Side-chain substitutions in a minibinder against a bacterial single-stranded DNA-binding protein

The target was a single-stranded DNA-binding protein from Pseudomonadota, or possibly one domain of it: MLKVSIIDGHHQPQSRNTQKGVRYFQNAYVDLGGAYPQHIELPIKAPSEAHPIGDYNVSISSFQVGRYKNLELNPFELSLDPASKAKAQ

The starting design was a helical minibinder of 89 residues: SNLSPRVRALIRELIALIRRLRRALRAAPNPNQRELIQMFVIFMNIHRVYRDILDDLDEPEDERRIEEFMHRNFGGLQDRFARAVLASQ

Predicted starting complex, target first:
Amino acid sequence: MLKVSIIDGHHQPQSRNTQKGVRYFQNAYVDLGGAYPQHIELPIKAPSEAHPIGDYNVSISSFQVGRYKNLELNPFELSLDPASKAKAQ
Amino acid sequence: SNLSPRVRALIRELIALIRRLRRALRAAPNPNQRELIQMFVIFMNIHRVYRDILDDLDEPEDERRIEEFMHRNFGGLQDRFARAVLASQ
Repeated sequence: MLKVSIIDGHHQPQSRNTQKGVRYFQNAYVDLGGAYPQHIELPIKAPSEAHPIGDYNVSISSFQVGRYKNLELNPFELSLDPASKAKAQ
Repeated sequence: SNLSPRVRALIRELIALIRRLRRALRAAPNPNQRELIQMFVIFMNIHRVYRDILDDLDEPEDERRIEEFMHRNFGGLQDRFARAVLASQ
């Protein structure tokens, strides 16, 4: 199960200006069992789509058939299911 | 075309990340949970770097070339990784 964490104090939606317009993302973290978690960026379409603080599993619904008929896990359309048992901070 | 130094550096990083994912999948064709999480971090970084390249490209022809590069060099790895994730569910 792929788990991603949104951590209090590091959860606010972020933006980046590009030549193609404003890109939004949310910082998220992946625990590999080491001294500290690994950082990833979760693309979001708007600040209102930022995920609440908590732990999430990457949903099976995140998989799709790509334009080249291959199976994809598209990071721009990740579906995250709350792990539900962890308290939000 | 004449790519900027930043884009050239991003392409080198992209190639290195793709090689890392390829090596990881070859070393663990039936990855355990820890191996899947490691591959997921590499996978998310591949997509982040690819997005950064596209954001910095000015010409549609360059965008088509990098898209073709991704299809040829990453599409099969993405399919293998996605299938490994599904199999672990």

The site spanned several strands and loops of the target. It included a hydrophobic patch formed by Leu2, Val4, Val30, Ile40, Val58 and Leu73, further nonpolar surface at Phe63, Leu71, Pro75 and Phe76, and basic residues such as Lys20, Arg23 and Arg67. The binder met it with its second and third helices. All structures and binding changes described here came from computational prediction, with nothing measured at the bench. Each mutant was made from, and compared with, the best sequence so far, called the working design.

The first substitution, I37H in helix 2, was predicted to strengthen binding greatly. Ile37 had rested against target Leu32. The histidine instead hydrogen-bonded to the backbone of target Met1 and Lys3 and lay against Leu2 and Val30. A polar side chain may suit this spot, where the target offers backbone groups, better than a branched hydrocarbon does. The mutant became the working design.

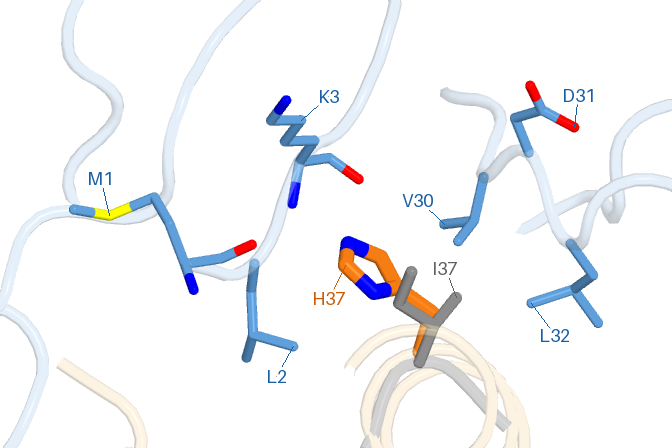
I37H, with the old side chain in gray, the new one in orange, and target Met1, Leu2, Lys3, Val30, Asp31 and Leu32 in blue. The close-ups each come from a single predicted structure, whose polar contacts are dashed; the text follows the consensus of the predictions, so the two can differ.

Combining Q33L, D58Q and D79T left predicted binding about the same. Binder Leu33 exchanged a hydrogen bond to the backbone of target Met1 for packing. In the binder's loop, Gln58 gained a hydrogen bond to target Gln19, while Thr79 in helix 3 formed one to target Asn70 and preserved the bond to the Leu71 backbone. Such bonds compete with water, which may explain the lack of net gain. None of these substitutions was kept.

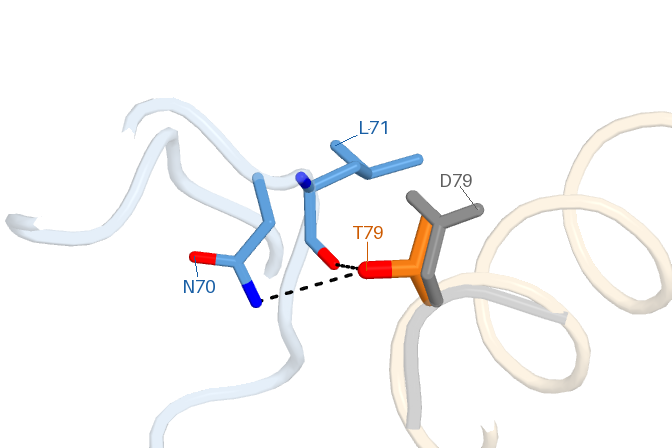
D79T beside target Asn70 and Leu71.

F43V was predicted to stabilize the complex. Phe43, in helix 2, had packed against target Leu73, which the smaller valine scarcely reached, and binder Leu86 also lost its contact with target Phe63. The contacts do not explain the gain, although the bulky ring may have been an awkward fit. Val43 joined His37 in the working design.

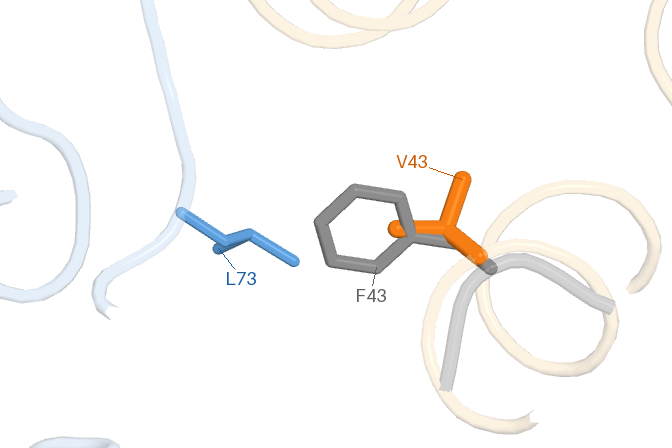
F43V next to target Leu73.

With Q38E, the predicted stability of the complex was essentially unchanged. Glutamine and glutamate have nearly the same shape, and both leaned on target Leu32 from helix 2. The added charge found no partner, and the working design kept Gln38.

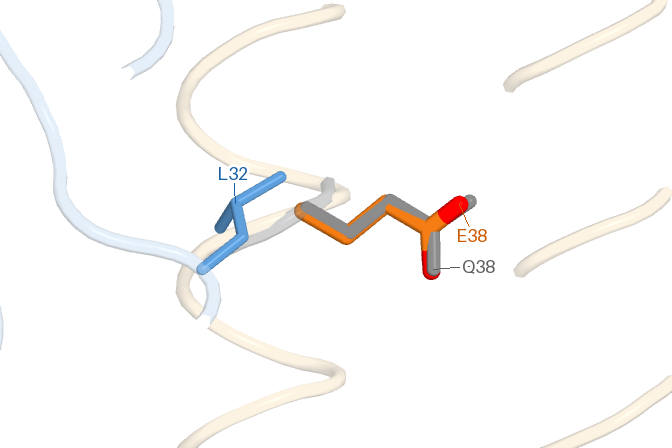
Q38E and target Leu32.

The triple mutant H47P, R51I and E67Y was predicted to weaken binding. Binder Pro47 still touched target Pro75, but proline lacks the amide hydrogen that a helix needs and may have strained helix 2. Ile51 stayed against target Arg23 and Phe76 while giving up the arginine's contact with Pro43 and hydrogen bond to the Pro75 backbone. In helix 3, Tyr67 gained packing and a hydrogen bond with target Arg67. The loss could not be assigned to any one substitution, and all were dropped.

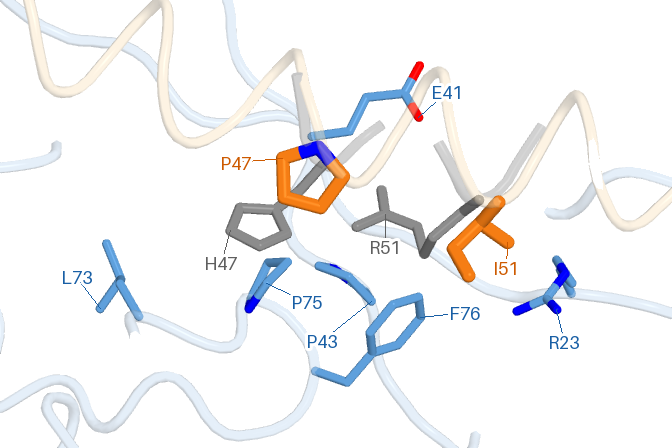
R51I and H47P with target Arg23, Pro43, Pro75 and Phe76.

M44N made no appreciable difference to predicted binding. Met44, in helix 2, had reached target Ile40 and Leu78, whereas the shorter asparagine retained only Ile40. Elsewhere, binder Glu67 and Leu86 picked up contacts with target Arg67 and Phe63, respectively. A long hydrophobic side chain seemed dispensable here, but without a gain the methionine stayed.

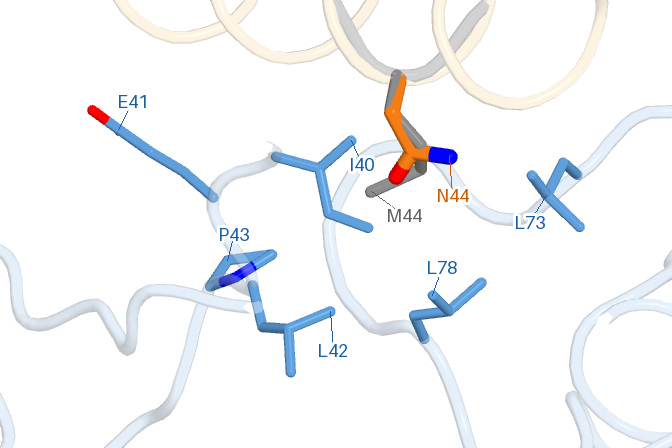
M44N among target Ile40, Leu42, Leu73 and Leu78.

F40D was predicted to destabilize the complex severely. From helix 2, Phe40 had extended into the hydrophobic patch, touching target Leu2, Val4, Val30, Ile40, Val58 and Leu73. With aspartate there, the binder could not be placed reliably on the target. The likely cause was the loss of the ring's packing together with the cost of burying a charge among nonpolar groups. Phe40 was retained.

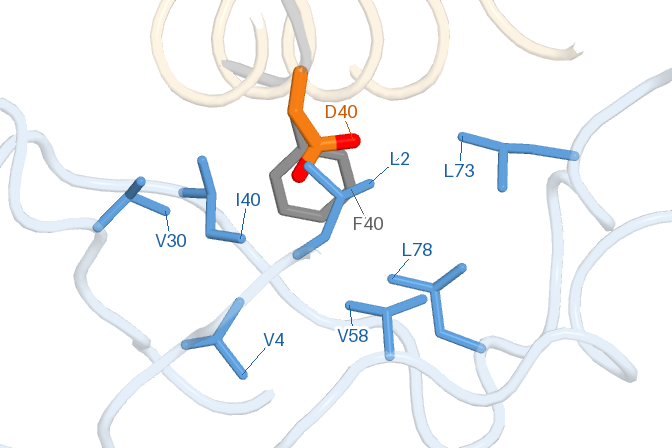
F40D laid onto the working design's pose, with target Leu2, Val4, Val30, Ile40, Val58 and Leu73.

Predicted binding held steady with H71F, in helix 3. Both rings lay against target Tyr68, suggesting that this contact had little need of histidine's polar atoms. Binder Met44 and Gln89 lost their respective contacts with target Leu78 and Met1. The substitution was not carried forward.

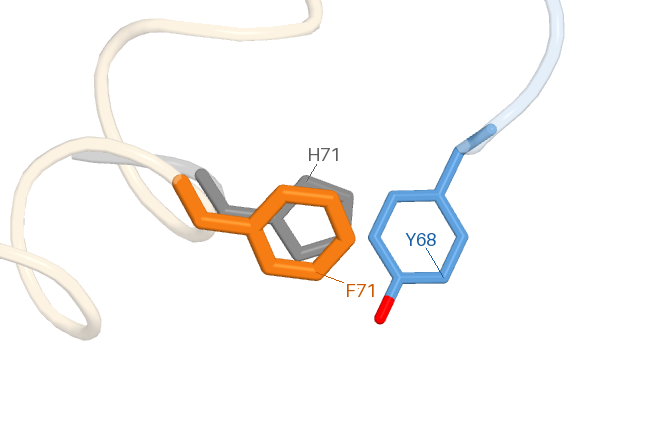
H71F alongside target Tyr68.

Together, H37S, R51Q and Q78E were predicted neither to strengthen nor to weaken binding. Binder Ser37 only grazed target Leu2, Val30 and Leu32 and lacked the histidine's bond to the Lys3 backbone. Gln51 kept target Arg23 and Phe76 but let go of Pro43 and Pro75, and Glu78 preserved the glutamine's contacts while approaching the like charge of target Glu72. The tolerance of serine suggests that the earlier gain at binder position 37 owed something to removing isoleucine, though the accompanying substitutions could have masked a loss. The working design stayed as it was.

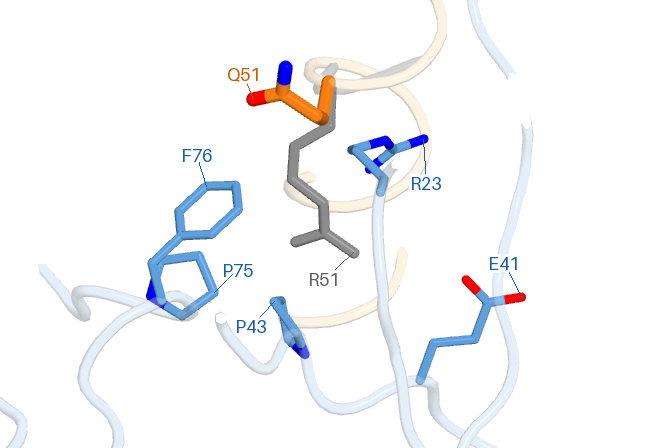
R51Q with target Arg23, Glu41, Pro43, Pro75 and Phe76.

A mutant carrying R48Y, F81Y and V85L was predicted to weaken binding sharply. In helix 2, Tyr48 kept the contact with target Glu41, bonded to its backbone and also reached Ile40. In helix 3, Phe81 had brushed target Leu2, Phe63 and Leu73, but the tyrosine brushed only Leu2, while Leu85 met target Leu2 and Phe63 as valine had. Binder Arg51 lost touch with target Pro43. These modest changes do not account for so large a drop; crowding or a poorly placed hydroxyl is possible. The mutant was discarded.

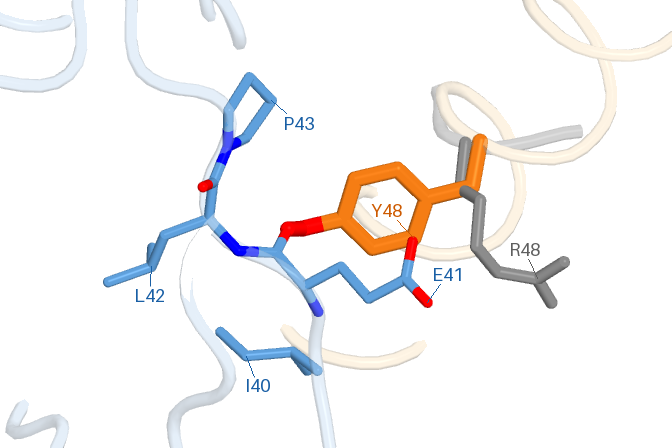
R48Y near target Ile40, Glu41, Leu42 and Pro43.

R51Y alone had a neutral predicted effect on the complex. Binder Arg51 had contacted target Arg23, Pro43 and Phe76 and hydrogen-bonded to the Pro75 backbone, whereas tyrosine touched only Phe76. Relief of the repulsion from target Arg23 may have offset the lost contacts, or they may have mattered little. Arginine remained in place.

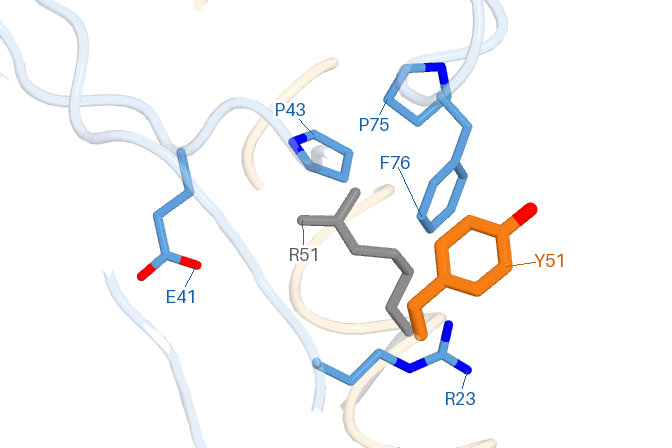
R51Y amid target Arg23, Pro43, Pro75 and Phe76.

Tested by itself, Q78E left modelled binding much as before. Either side chain packed from helix 3 against target Glu72, and the hydrogen bond to the target's Leu73 backbone persisted. Bringing the carboxylates close together carried no evident penalty, perhaps because water screened them. The substitution was not adopted.

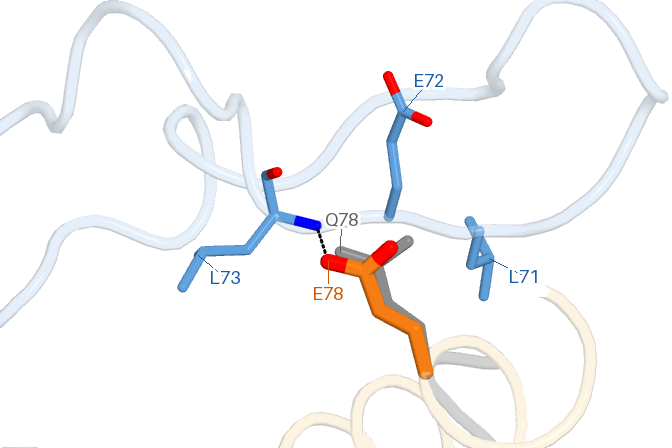
Q78E beside target Leu71, Glu72 and Leu73.

The combination of R34I, D52Y and F81W was predicted to strengthen binding. Binder position 34 remained at the fringe of target Leu32. Asp52 had formed salt bridges with target Arg16 and Arg23; the tyrosine instead lay against Arg16 and hydrogen-bonded to target Glu41. Binder Trp81 packed against target Leu2, Phe63 and Leu73, which phenylalanine had only skimmed. Binder Leu86 also regained target Phe63, while Gln33 lost its bond to target Met1. Fuller coverage of the nonpolar surface by the larger ring is a plausible contribution, but no mutant isolated it. All three substitutions entered the working design.

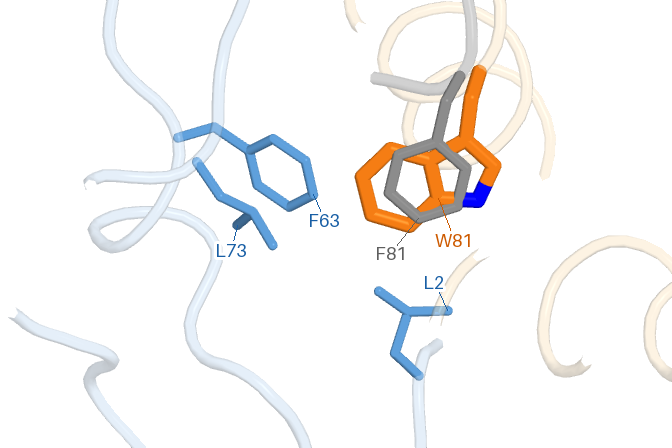
F81W with target Leu2, Phe63 and Leu73.

R6I, in helix 1, did not noticeably alter predicted binding. Binder Arg6 had been close to the like charge of target Arg16, and isoleucine made no consistent contact with the target. Elsewhere, the backbone of binder Gly75 gained a hydrogen bond to target Asn70. The repulsion had probably been minor, and Arg6 was left in.

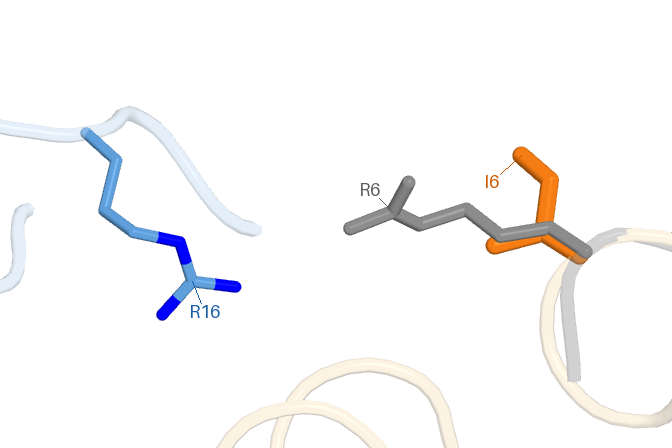
R6I and target Arg16.

The complex was predicted to be about equally stable with H47L, Y52Q and D79E. Binder Leu47 covered target Leu73 and Pro75 as histidine had. Gln52 lost the bond to target Glu41 and most of the contact with Arg16, whereas Glu79 added packing against target Leu71. Binder Phe40 traded target Leu73 for Leu78, and binder Asp55 lost its salt bridge to target Arg16. Tyrosine at binder position 52 thus appeared replaceable, at least in this company. The set was not kept.

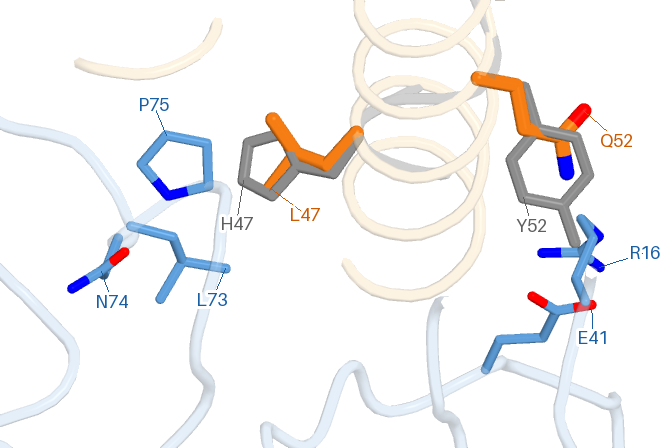
H47L and Y52Q with target Arg16, Glu41, Leu73 and Pro75.

H37Y, F40L and L86R together were predicted to destabilize the complex. Binder Tyr37 extended the histidine's contacts to target Met1 and Leu32. Leu40, however, reached only Leu2 of the target's hydrophobic patch. Binder Arg86 held target Leu71 but lost Phe63, and binder Val41 lost target Ile40. An underfilled patch is a reasonable explanation, although the effects could not be separated. The mutant was set aside.

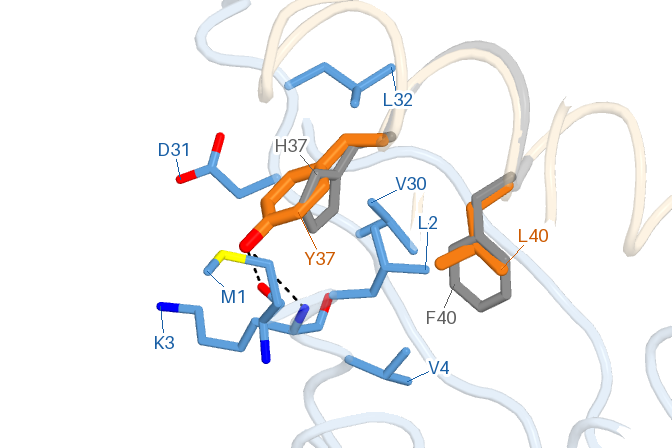
F40L and H37Y among target Met1, Leu2, Lys3, Val4, Val30 and Leu32.

For L86K, predicted binding was comparable to that of the working design. Near the end of helix 3, leucine had touched target Phe63 and Leu71, and lysine lay against Ile60 instead. Contacts shifted elsewhere too: binder Phe40 lost target Val4, for example, while binder Gln33 regained its bond to the target's Met1 backbone. Lysine may have been tolerated because its chain can pack while its charge stays in water. Leu86 was retained.

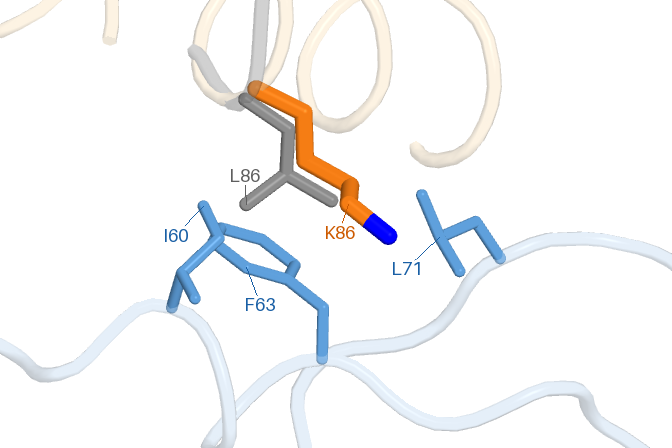
L86K near target Ile60, Phe63 and Leu71.

Introducing F40N, D55I and R83D was predicted to weaken binding drastically, and no dependable bound arrangement emerged. Beforehand, binder Phe40 had filled the hydrophobic patch, Asp55 had formed salt bridges with target Arg16 and Arg23, and binder Arg83 had hardly reached target Leu71. By analogy with F40D, a small polar residue at position 40 could have sufficed, though removing the salt bridges may have added to the loss. None was carried forward.

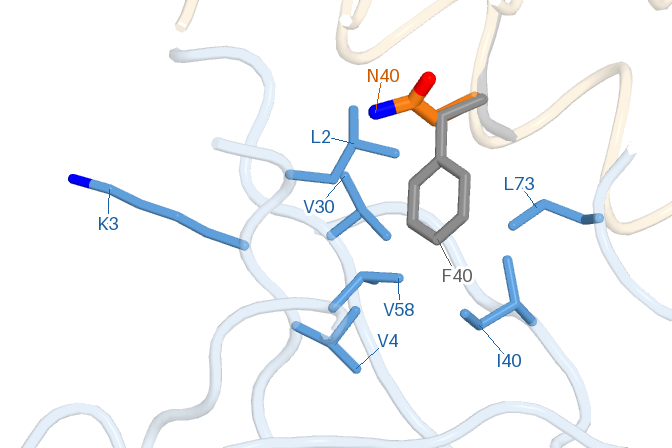
F40N laid onto the working design's pose, with target Leu2, Val4, Val30, Ile40, Val58 and Leu73.

F40K was predicted to destabilize the complex greatly. The lysine hydrogen-bonded to the backbone of target Leu2 and Lys3 and touched Leu2 and Val30, but gave up the ring's contacts with target Val4, Ile40, Val58 and Leu73. Binder His37 lost its own bond to target Lys3, though it gained some packing, and binder Val41 and Tyr50 lost target Ile40 and Pro75, respectively. The new hydrogen bonds apparently could not replace the buried ring, and phenylalanine stayed.

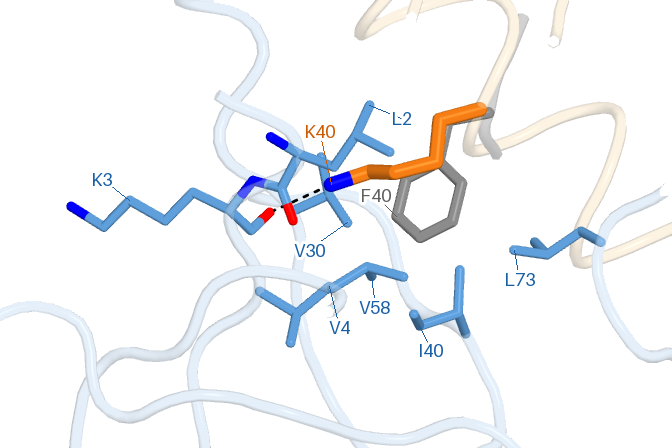
F40K with target Leu2, Lys3, Val4, Val30, Ile40, Val58 and Leu73.

The best design overall carried R34I, I37H, F43V, D52Y and F81W. Its interface was modelled with confidence, and it was predicted to bind far more strongly than the start. Its sequence was: SNLSPRVRALIRELIALIRRLRRALRAAPNPNQIELHQMFVIVMNIHRVYRYILDDLDEPEDERRIEEFMHRNFGGLQDRWARAVLASQ

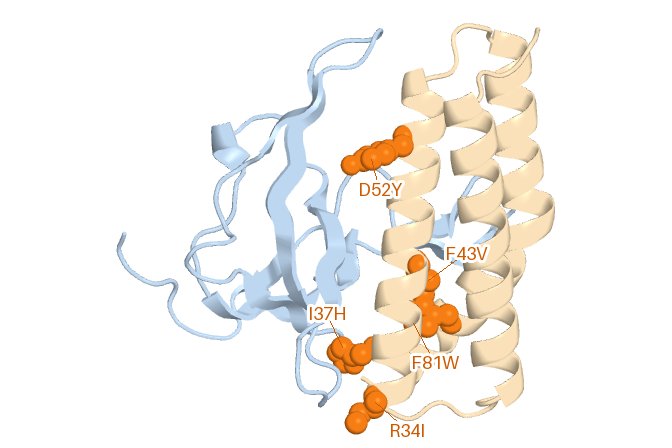
The final complex, with the target in pale blue, the binder in pale orange and the side chains that differ from the start as orange spheres.

Above all, the predictions favored phenylalanine at binder position 40, spanning the target's hydrophobic patch; every mutant that replaced it fared worse. Nearby, they favored histidine over isoleucine at 37, beside the backbone of the target's first residues, with serine tolerated in one combination, and valine over phenylalanine at 43. Tryptophan at 81, against target Leu2, Phe63 and Leu73, was favored as part of a set with binder Ile34 and Tyr52. Acidic side chains at binder positions 55, 63 and 67 paired with the target's basic residues, although their individual worth was not tested.

Binder positions 6, 38, 44, 51, 71, 78 and 86 each accepted a substitution with little predicted effect. The predictions argued against charged or small polar residues at 40 and, less directly, against leucine there, proline within helix 2, and R48Y, F81Y and V85L in combination. On the whole, they favored keeping the nonpolar patch well covered over adding hydrogen bonds around its edge.